Engineer: The surface this binder covers combines a loop carrying tyrosine, isoleucine and valine with neighbouring strands and helices. It belongs to PTS sugar transporter subunit IIA from Enterocloster citroniae, and the binder is an 88-residue minibinder.

Target: MLTDLMTEDCIEINQLEQTWEGAIRCAGEILKRKGCVTSGYVEQMVEVVRENGPYIIVDEGVALAHARPSDGVKKIGMSLAVLKRPAYFEGIDKPVVLMFGLSAVDSDSHIELLSELSLLLKEEDLKEQINGCITEAQVIKYINFVLTKKQSGGGN

Starting design: SDEEEAERILERLERLGNKILKKIKESDDVEDYLEDFEEFVEILAELTKKFPRLLKTTKLNLGLYAMHSMKMEIEEKIEEKEEKAAAQ

A model of the two together, with the target as the first chain:
């Protein structure tokens, strides 16, 4: 599933966002551009963090921005904004360099996405490898390599 | 071993989370899943206390992420039920 959703046009590298709100919006705008979400959903991706805090930080340097399916999901999607400089949430000394955006049509699809994404996040060198890429094509090639290895090998 | 026990608990947590999300999708009656959600929160709290090394793992962080997502959906269901009752 994830290898089908993560295409070259889902990824934007070298993003110059200076705020956590801007980083989330960058990931959300990719989803919107692909027809996955409404502009209302993108704003809700930010508002969820304002209301609940930055629970979306799921690994060192990695966040998964989302809103509720009812906030404006049109279809399942995933995006990745690779930040040139780390984004910080207010009062939190935890930098984010990989901002994923997620849209799922229901809670079942959302959990399935998280389960598959967890395989990608287990890769210890994920941030270093992605930061070494100079094109979005290289990023997607690496992501697909990791996901195919984890899913087909059953073992490493 | 502690690692085997932690994995069993994490698997139980995943199954319970999937059950809760399925019930949220299928029912507007919060009582059908509120007790399960409270159990989910308790198991997660136990993991963080008993296996503090898991706090660095992606799987536990995704569990915390899922907890917040479920909480928001449950709160939305409660609000919707109260609005429907007031309209009748």
């Amino acid at each position: 599933m994830l290898t089908d959703l993560m295409t070259e046009d889902c990824i934007e590298i070298n993003q110059l966002e200076q705020t956590w709100e801007g980083a989330i919006r960058c990931a959300g705008e990719i989803l919107k551009r692909k027809g996955c979400v409404t502009s209302g959903y993108v704003e809700q991706m930010v508002e969820v963090v304002r209301e609940n805090g930055p629970y979306i930080i799921v690994d060192e340097g990695v966040a998964l921005a989302h809103a509720r399916p009812s906030d404006g999901v049109k279809k399942i999607g995933m995006s990745l904004a690779v930040l040139k400089r780390p984004a910080y949430f207010e009062g939190i000394d935890k930098p984010v360099v990989l901002m994923f955006g997620l849209s799922a049509v229901d809670s079942d699809s959302h959990i399935e996405l998280l389960s598959e994404l967890s395989l990608l996040l287990k890769e210890e060198d994920l941030k270093e490898q992605i930061n070494g890429c100079i094109t979005e094509a290289q990023v997607i090639k690496y992501i697909n390599f990791v996901l195919t290895k984890k899913q087909s090998g059953g073992g490493n | 071993s502690d690692e085997e026990e932690a994995e069993r608990i994490l698997e139980r947590l995943e199954r319970l989370g999937n059950k809760i999300l399925k019930k949220i999708k299928e029912s507007d009656d919060v009582e059908d899943y509120l007790e399960d959600f409270e159990e989910f929160v308790e198991i997660l709290a136990e993991l963080t206390k008993k296996f503090p090394r898991l706090l660095k793992t992606t799987k536990l962080n995704l569990g915390l992420y899922a907890m917040h997502s479920m909480k928001m959906e449950i709160e939305e269901k409660i609000e919707e039920k109260e609005e429907k009752a007031a309209a009748q």

Analyst: All structures and outcomes here are computed predictions, with no binding measurements behind them. The binder's third helix makes most of the contacts, setting Y65 among target Y55, I56, V58, L64, H66, H110 and L114.

Engineer: The first mutant combines R12K, N61R and Y65W. Binder R12 has no steady contact, N61 touches target V58, and Y65 hydrogen-bonds to target H66 and the L64 backbone. Do these mutations strengthen the binder's hold?

Analyst: Yes, predicted binding strengthens greatly, and all three carry forward. R61 still touches V58. W65 loses the H66 hydrogen bond but keeps the backbone one and reaches target L102. Its larger ring may fill the site better, though this mutant alone cannot assign credit.

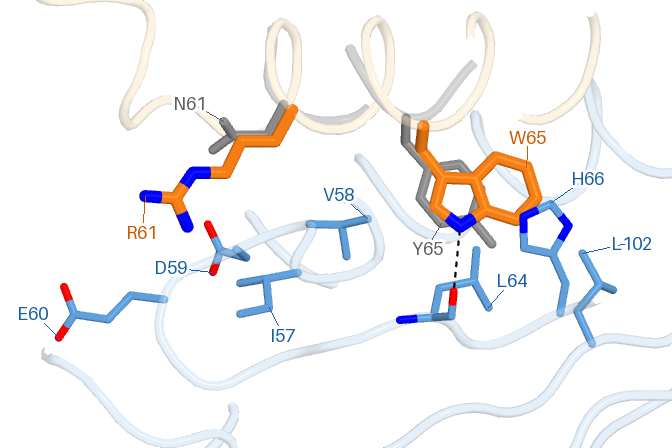
Y65W and N61R near target V58, L64, H66 and L102, with old side chains gray, new ones orange and target residues blue. In every panel, a dashed line is a polar contact in that particular model; only those that persist from model to model count as bonds in the text.

Engineer: Is binding impaired by W65Y, which reverts only the ring that reaches target L102?

Analyst: Yes, it is predicted to be impaired, so W65 stays. Tyrosine keeps the backbone hydrogen bond but misses L102, suggesting that tryptophan's extra nonpolar surface matters.

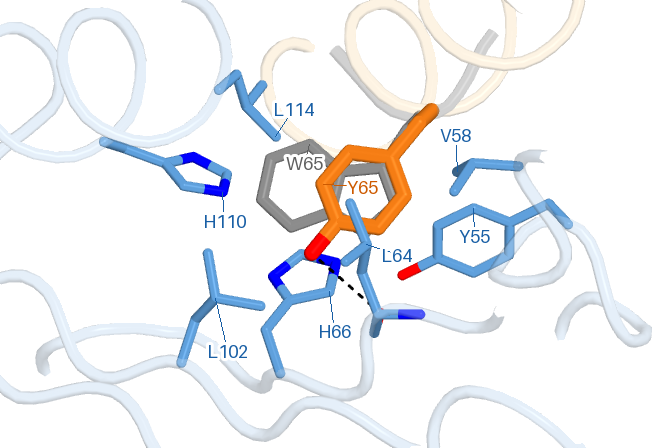
W65Y among target Y55, L64, H66 and L102.

Engineer: Binder T58 hydrogen-bonds to target D59 and touches L121, L62 meets target V58 and S118, and H68 meets target N52 and Y55. Would T58Y, L62T and H68T together be affinity-maturing?

Analyst: No, they sharply erode predicted affinity and are dropped. No reliable bound arrangement emerges. Crowding at 58 or lost packing at 62 and 68 could be responsible.

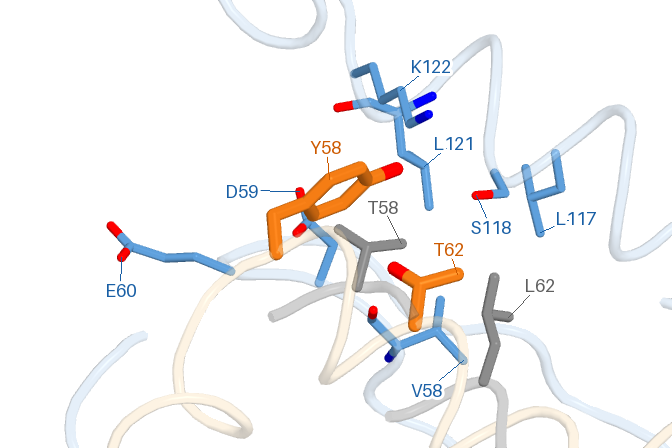
T58Y and L62T overlaid on the earlier pose, near target V58, D59, S118 and L121.

Engineer: Binder K59 has no steady partner. How does K59E alter the interaction?

Analyst: The modelled interaction is greatly enhanced, making this the best design so far. E59 forms a salt bridge with target K122, so reversing the charge probably turns repulsion into attraction. The binder's first helix also gains contacts, while its S69 loses a hydrogen bond to target H110.

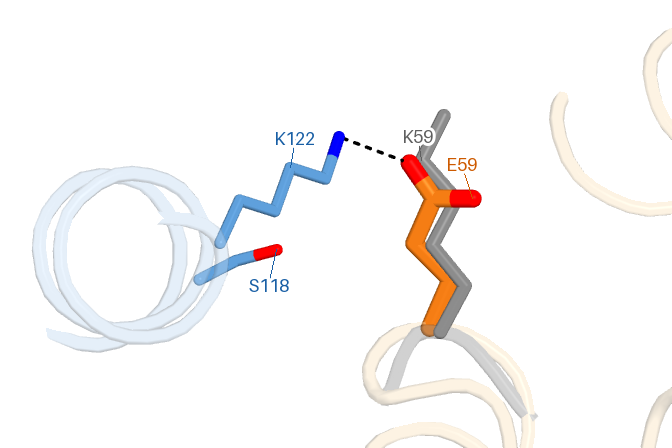
K59E beside target S118 and K122.

Engineer: Binder R61 rests against target V58. Is it true that R61L would leave binding unaffected?

Analyst: No, predicted binding drops steeply, so R61 stays. The mutant cannot be placed with confidence. Leucine could suit valine, so arginine may offer something else, perhaps attraction to the nearby acidic target residues D59 and E60.

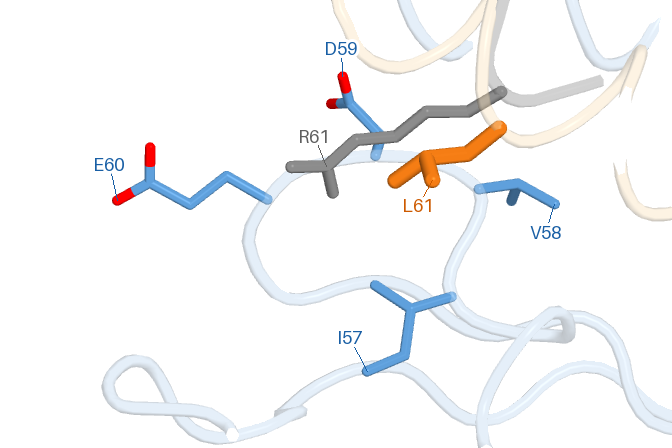
R61L overlaid on the earlier pose, near target V58, D59 and E60.

Engineer: Binder L21 touches target S107, D108 and I111, R61 meets V58, and W65 occupies its largely nonpolar site. Do L21K, R61Y and W65F strengthen the hold?

Analyst: No, computed binding gets far weaker, and none is kept. The binder's position is uncertain, leaving no contacts to interpret. Replacing R61 or W65 alone is also unfavorable in the earlier mutants, so both may contribute.

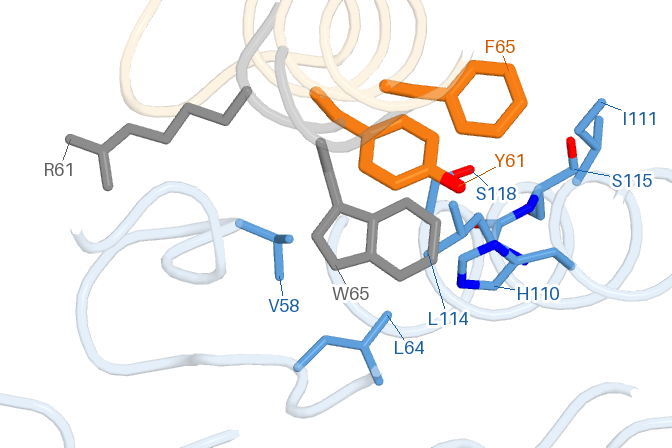
W65F and R61Y near target V58, L64, H110 and L114.

Engineer: F51, in a binder loop, makes no lasting target contact. Is binding impaired by F51Q?

Analyst: Yes, the prediction is impaired binding, so F51 stays. Glutamine makes no contact either, while binder L21, I24 and E73 lose packing against target D108, S107 and P69, respectively. The effect seems indirect, perhaps through the loop's shape.

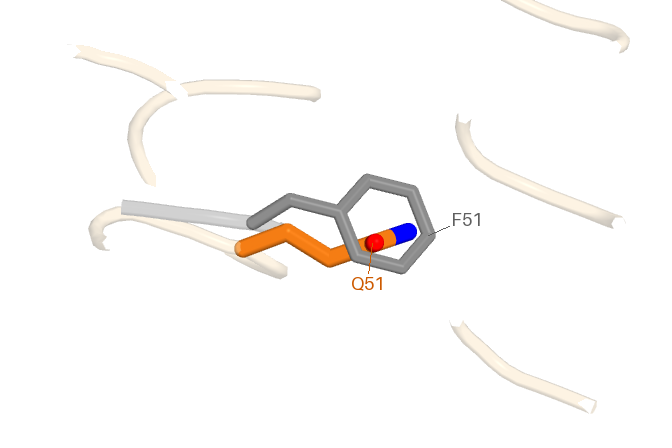
F51Q, with no target residue close enough to draw.

Engineer: Binder D32 has no steady partner, W65 bonds to the target's L64 backbone, and M72 lies against target V48 and R68. Would D32E, W65I and M72E count as affinity-maturing?

Analyst: No, expected affinity erodes badly, and the set is discarded. The binder shifts, with E32 still making no contact. I65 loses the backbone bond and target V58, L102 and H110, while E72 gives up V48 and bonds to the R68 backbone. Reduced nonpolar packing is a plausible cause, though the mutations cannot be separated.

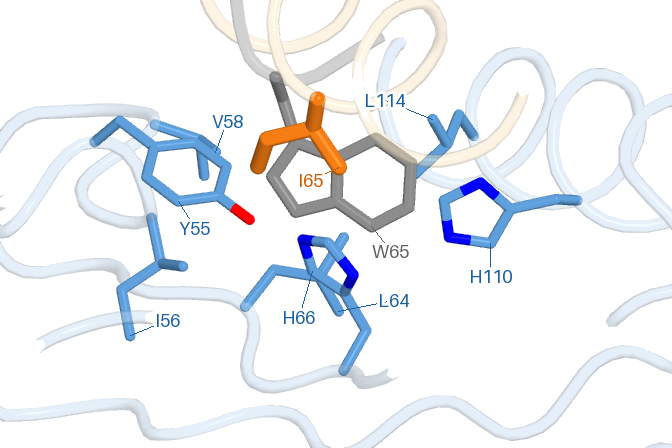
W65I among target Y55, I56, L64, H66 and L114.

Engineer: K50, in the binder's second helix, has no steady target contact. How does K50R alter the interaction?

Analyst: It leaves the predicted interaction about the same, and K50 stays. Arginine keeps the charge and likewise finds no partner, which probably explains it.

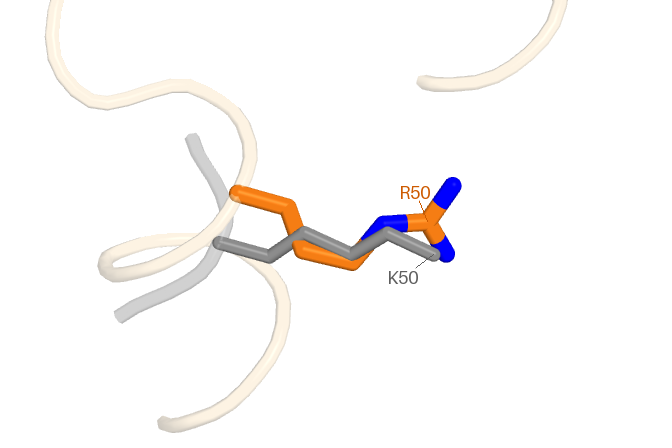
K50R, with no target residue near enough to show.

Engineer: Binder E76 hydrogen-bonds to target S70. Is it true that E76I would leave binding unaffected?

Analyst: No, binding is expected to drop, so E76 stays. Isoleucine touches target R68 and S70, but its side chain cannot hydrogen-bond, a likely cost on this polar patch. The binder's first helix also loses contacts.

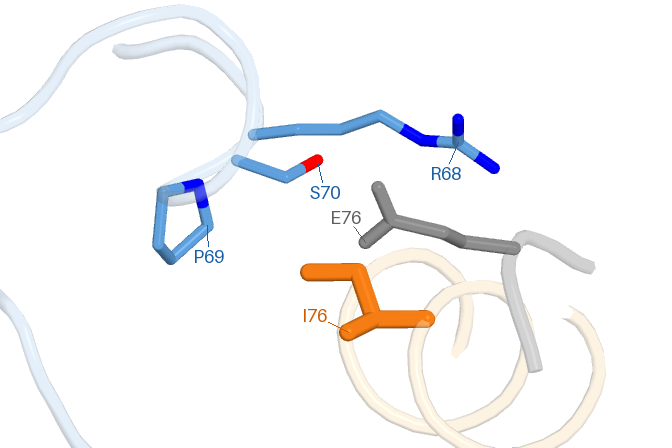
E76I beside target R68, P69 and S70.

Engineer: Does E76L, replacing that same partner of target S70, strengthen the hold?

Analyst: No, modelled binding gets weaker, and E76 again stays. Leucine touches only target R68, and binder E73 loses packing against target S107. Both replacements suggest that nonpolar contact cannot make up for glutamate's hydrogen bond and charge.

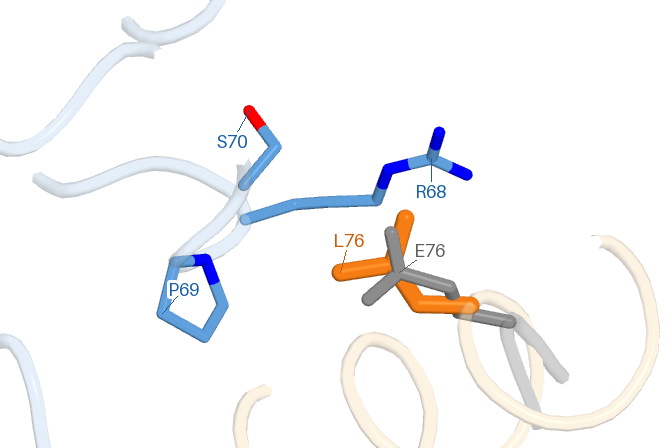
E76L beside target R68, P69 and S70.

Engineer: Binder N18 touches target I111, E59 pairs with target K122, and R61 meets target V58. Is binding impaired by N18G, E59L and R61V?

Analyst: Yes, severely in the prediction, so none carries forward. There is no dependable bound structure. Leucine cannot form the salt bridge, valine removes arginine's charge and glycine can loosen a helix, but their shares are unknown.

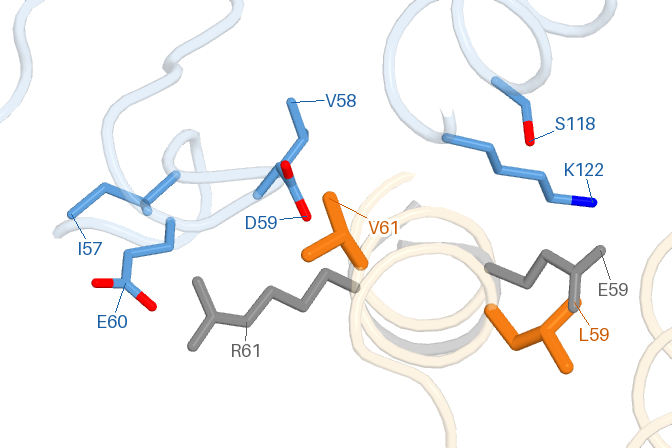
R61V and E59L overlaid on the earlier pose, near target V58, D59, E60 and K122.

Engineer: Binder E73 touches target P69 and S107 and hydrogen-bonds to the latter. Would E73L be affinity-maturing?

Analyst: No, it erodes computed affinity, so E73 stays. Leucine keeps both neighbours but loses the hydrogen bond, and the first helix loses contacts nearby. Those losses apparently outweigh new contacts from binder R61 and E76.

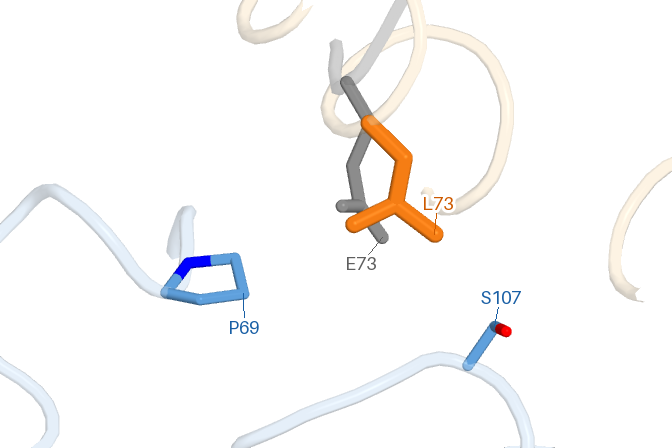
E73L beside target P69 and S107.

Engineer: Binder L21 lies against target S107, D108 and I111, R61 meets target V58, and S69 just grazes target H66. How do L21Q, R61Q and S69T alter the interaction?

Analyst: The predicted interaction is greatly diminished, and all three are dropped. The placement is too doubtful to read contacts from. Losing R61 again coincides with a steep fall, though the other mutations may contribute.

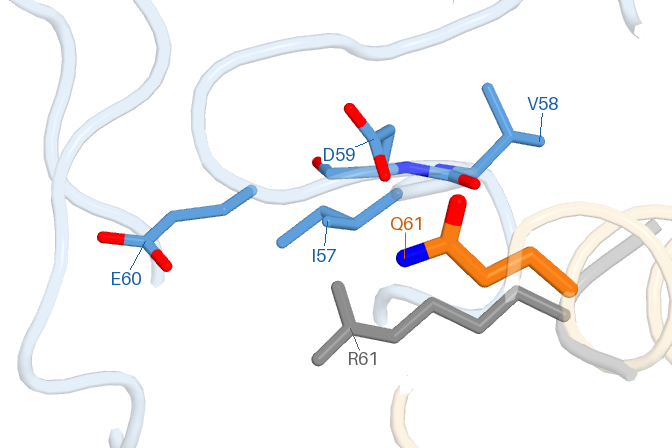
R61Q overlaid on the earlier pose, near target I57, V58, D59 and E60.

Engineer: Binder loop residue L55 has no lasting target contact. Is it true that L55V would leave binding unaffected?

Analyst: No, predicted binding rises, giving a new best design so far. V55 makes no steady contact itself, but binder F51 gains target I57 and I92, and binder P52 also reaches I92. The smaller, branched side chain may let the loop settle against the target, although binder N18 and L21 lose contacts.

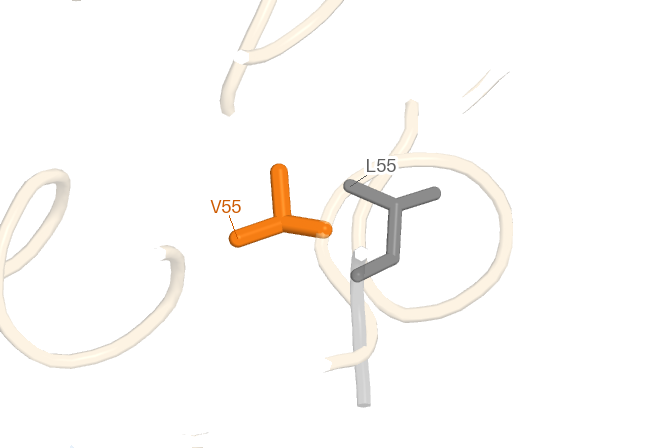
L55V, with no target residue close enough to draw.

Engineer: In that design, binder S69 hydrogen-bonds to target H110. Does S69E strengthen the hold?

Analyst: No, binding is predicted to weaken, so S69 stays. Glutamate keeps the bond and presses against target H66 and H110. Binder E59 regains its lapsed salt bridge to K122, while F51 loses I92. These contacts do not clearly explain the result, though glutamate's size or charge may fit poorly here.

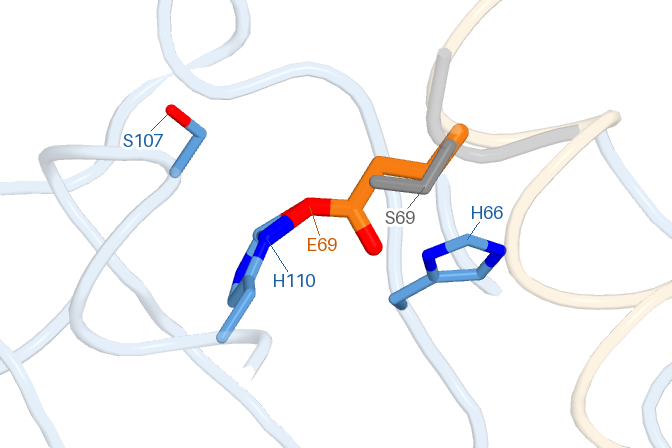
S69E near target H66, S107 and H110.

Engineer: Which design is best overall?

Analyst: The one carrying R12K, L55V, K59E, N61R and Y65W. It is predicted to bind far better than the start, with a confidently modelled interface.

Final design: SDEEEAERILEKLERLGNKILKKIKESDDVEDYLEDFEEFVEILAELTKKFPRLVKTTELRLGLWAMHSMKMEIEEKIEEKEEKAAAQ

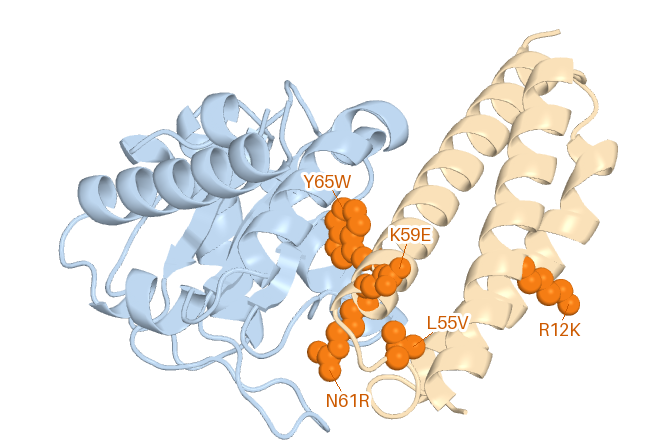
The whole final complex, with the target pale blue, the binder pale orange and side chains that differ from the start as orange spheres.

Engineer: What does this target want from a binder?

Analyst: The predictions favor a helix with tryptophan at 65, reaching target L102 and bonding to the L64 backbone. Around it, binder R61 and L62 cover target V58, H68 meets target Y55, and M72 lies against target V48 and R68. Glutamate is favored over lysine at 59, near target K122, although that salt bridge is not steady in the final design.

They also favor polar partners further along the helix: a small serine at 69 for target H110, and glutamates at 73 and 76 for target S107 and S70. In the binder's loop, they favor phenylalanine at 51 and valine at 55, with F51 resting on target P54, I57 and I92.

They disfavor shrinking W65, making 73 or 76 nonpolar, putting glutamate at 69, and replacing R61, since every mutant that replaces it is predicted to bind far worse.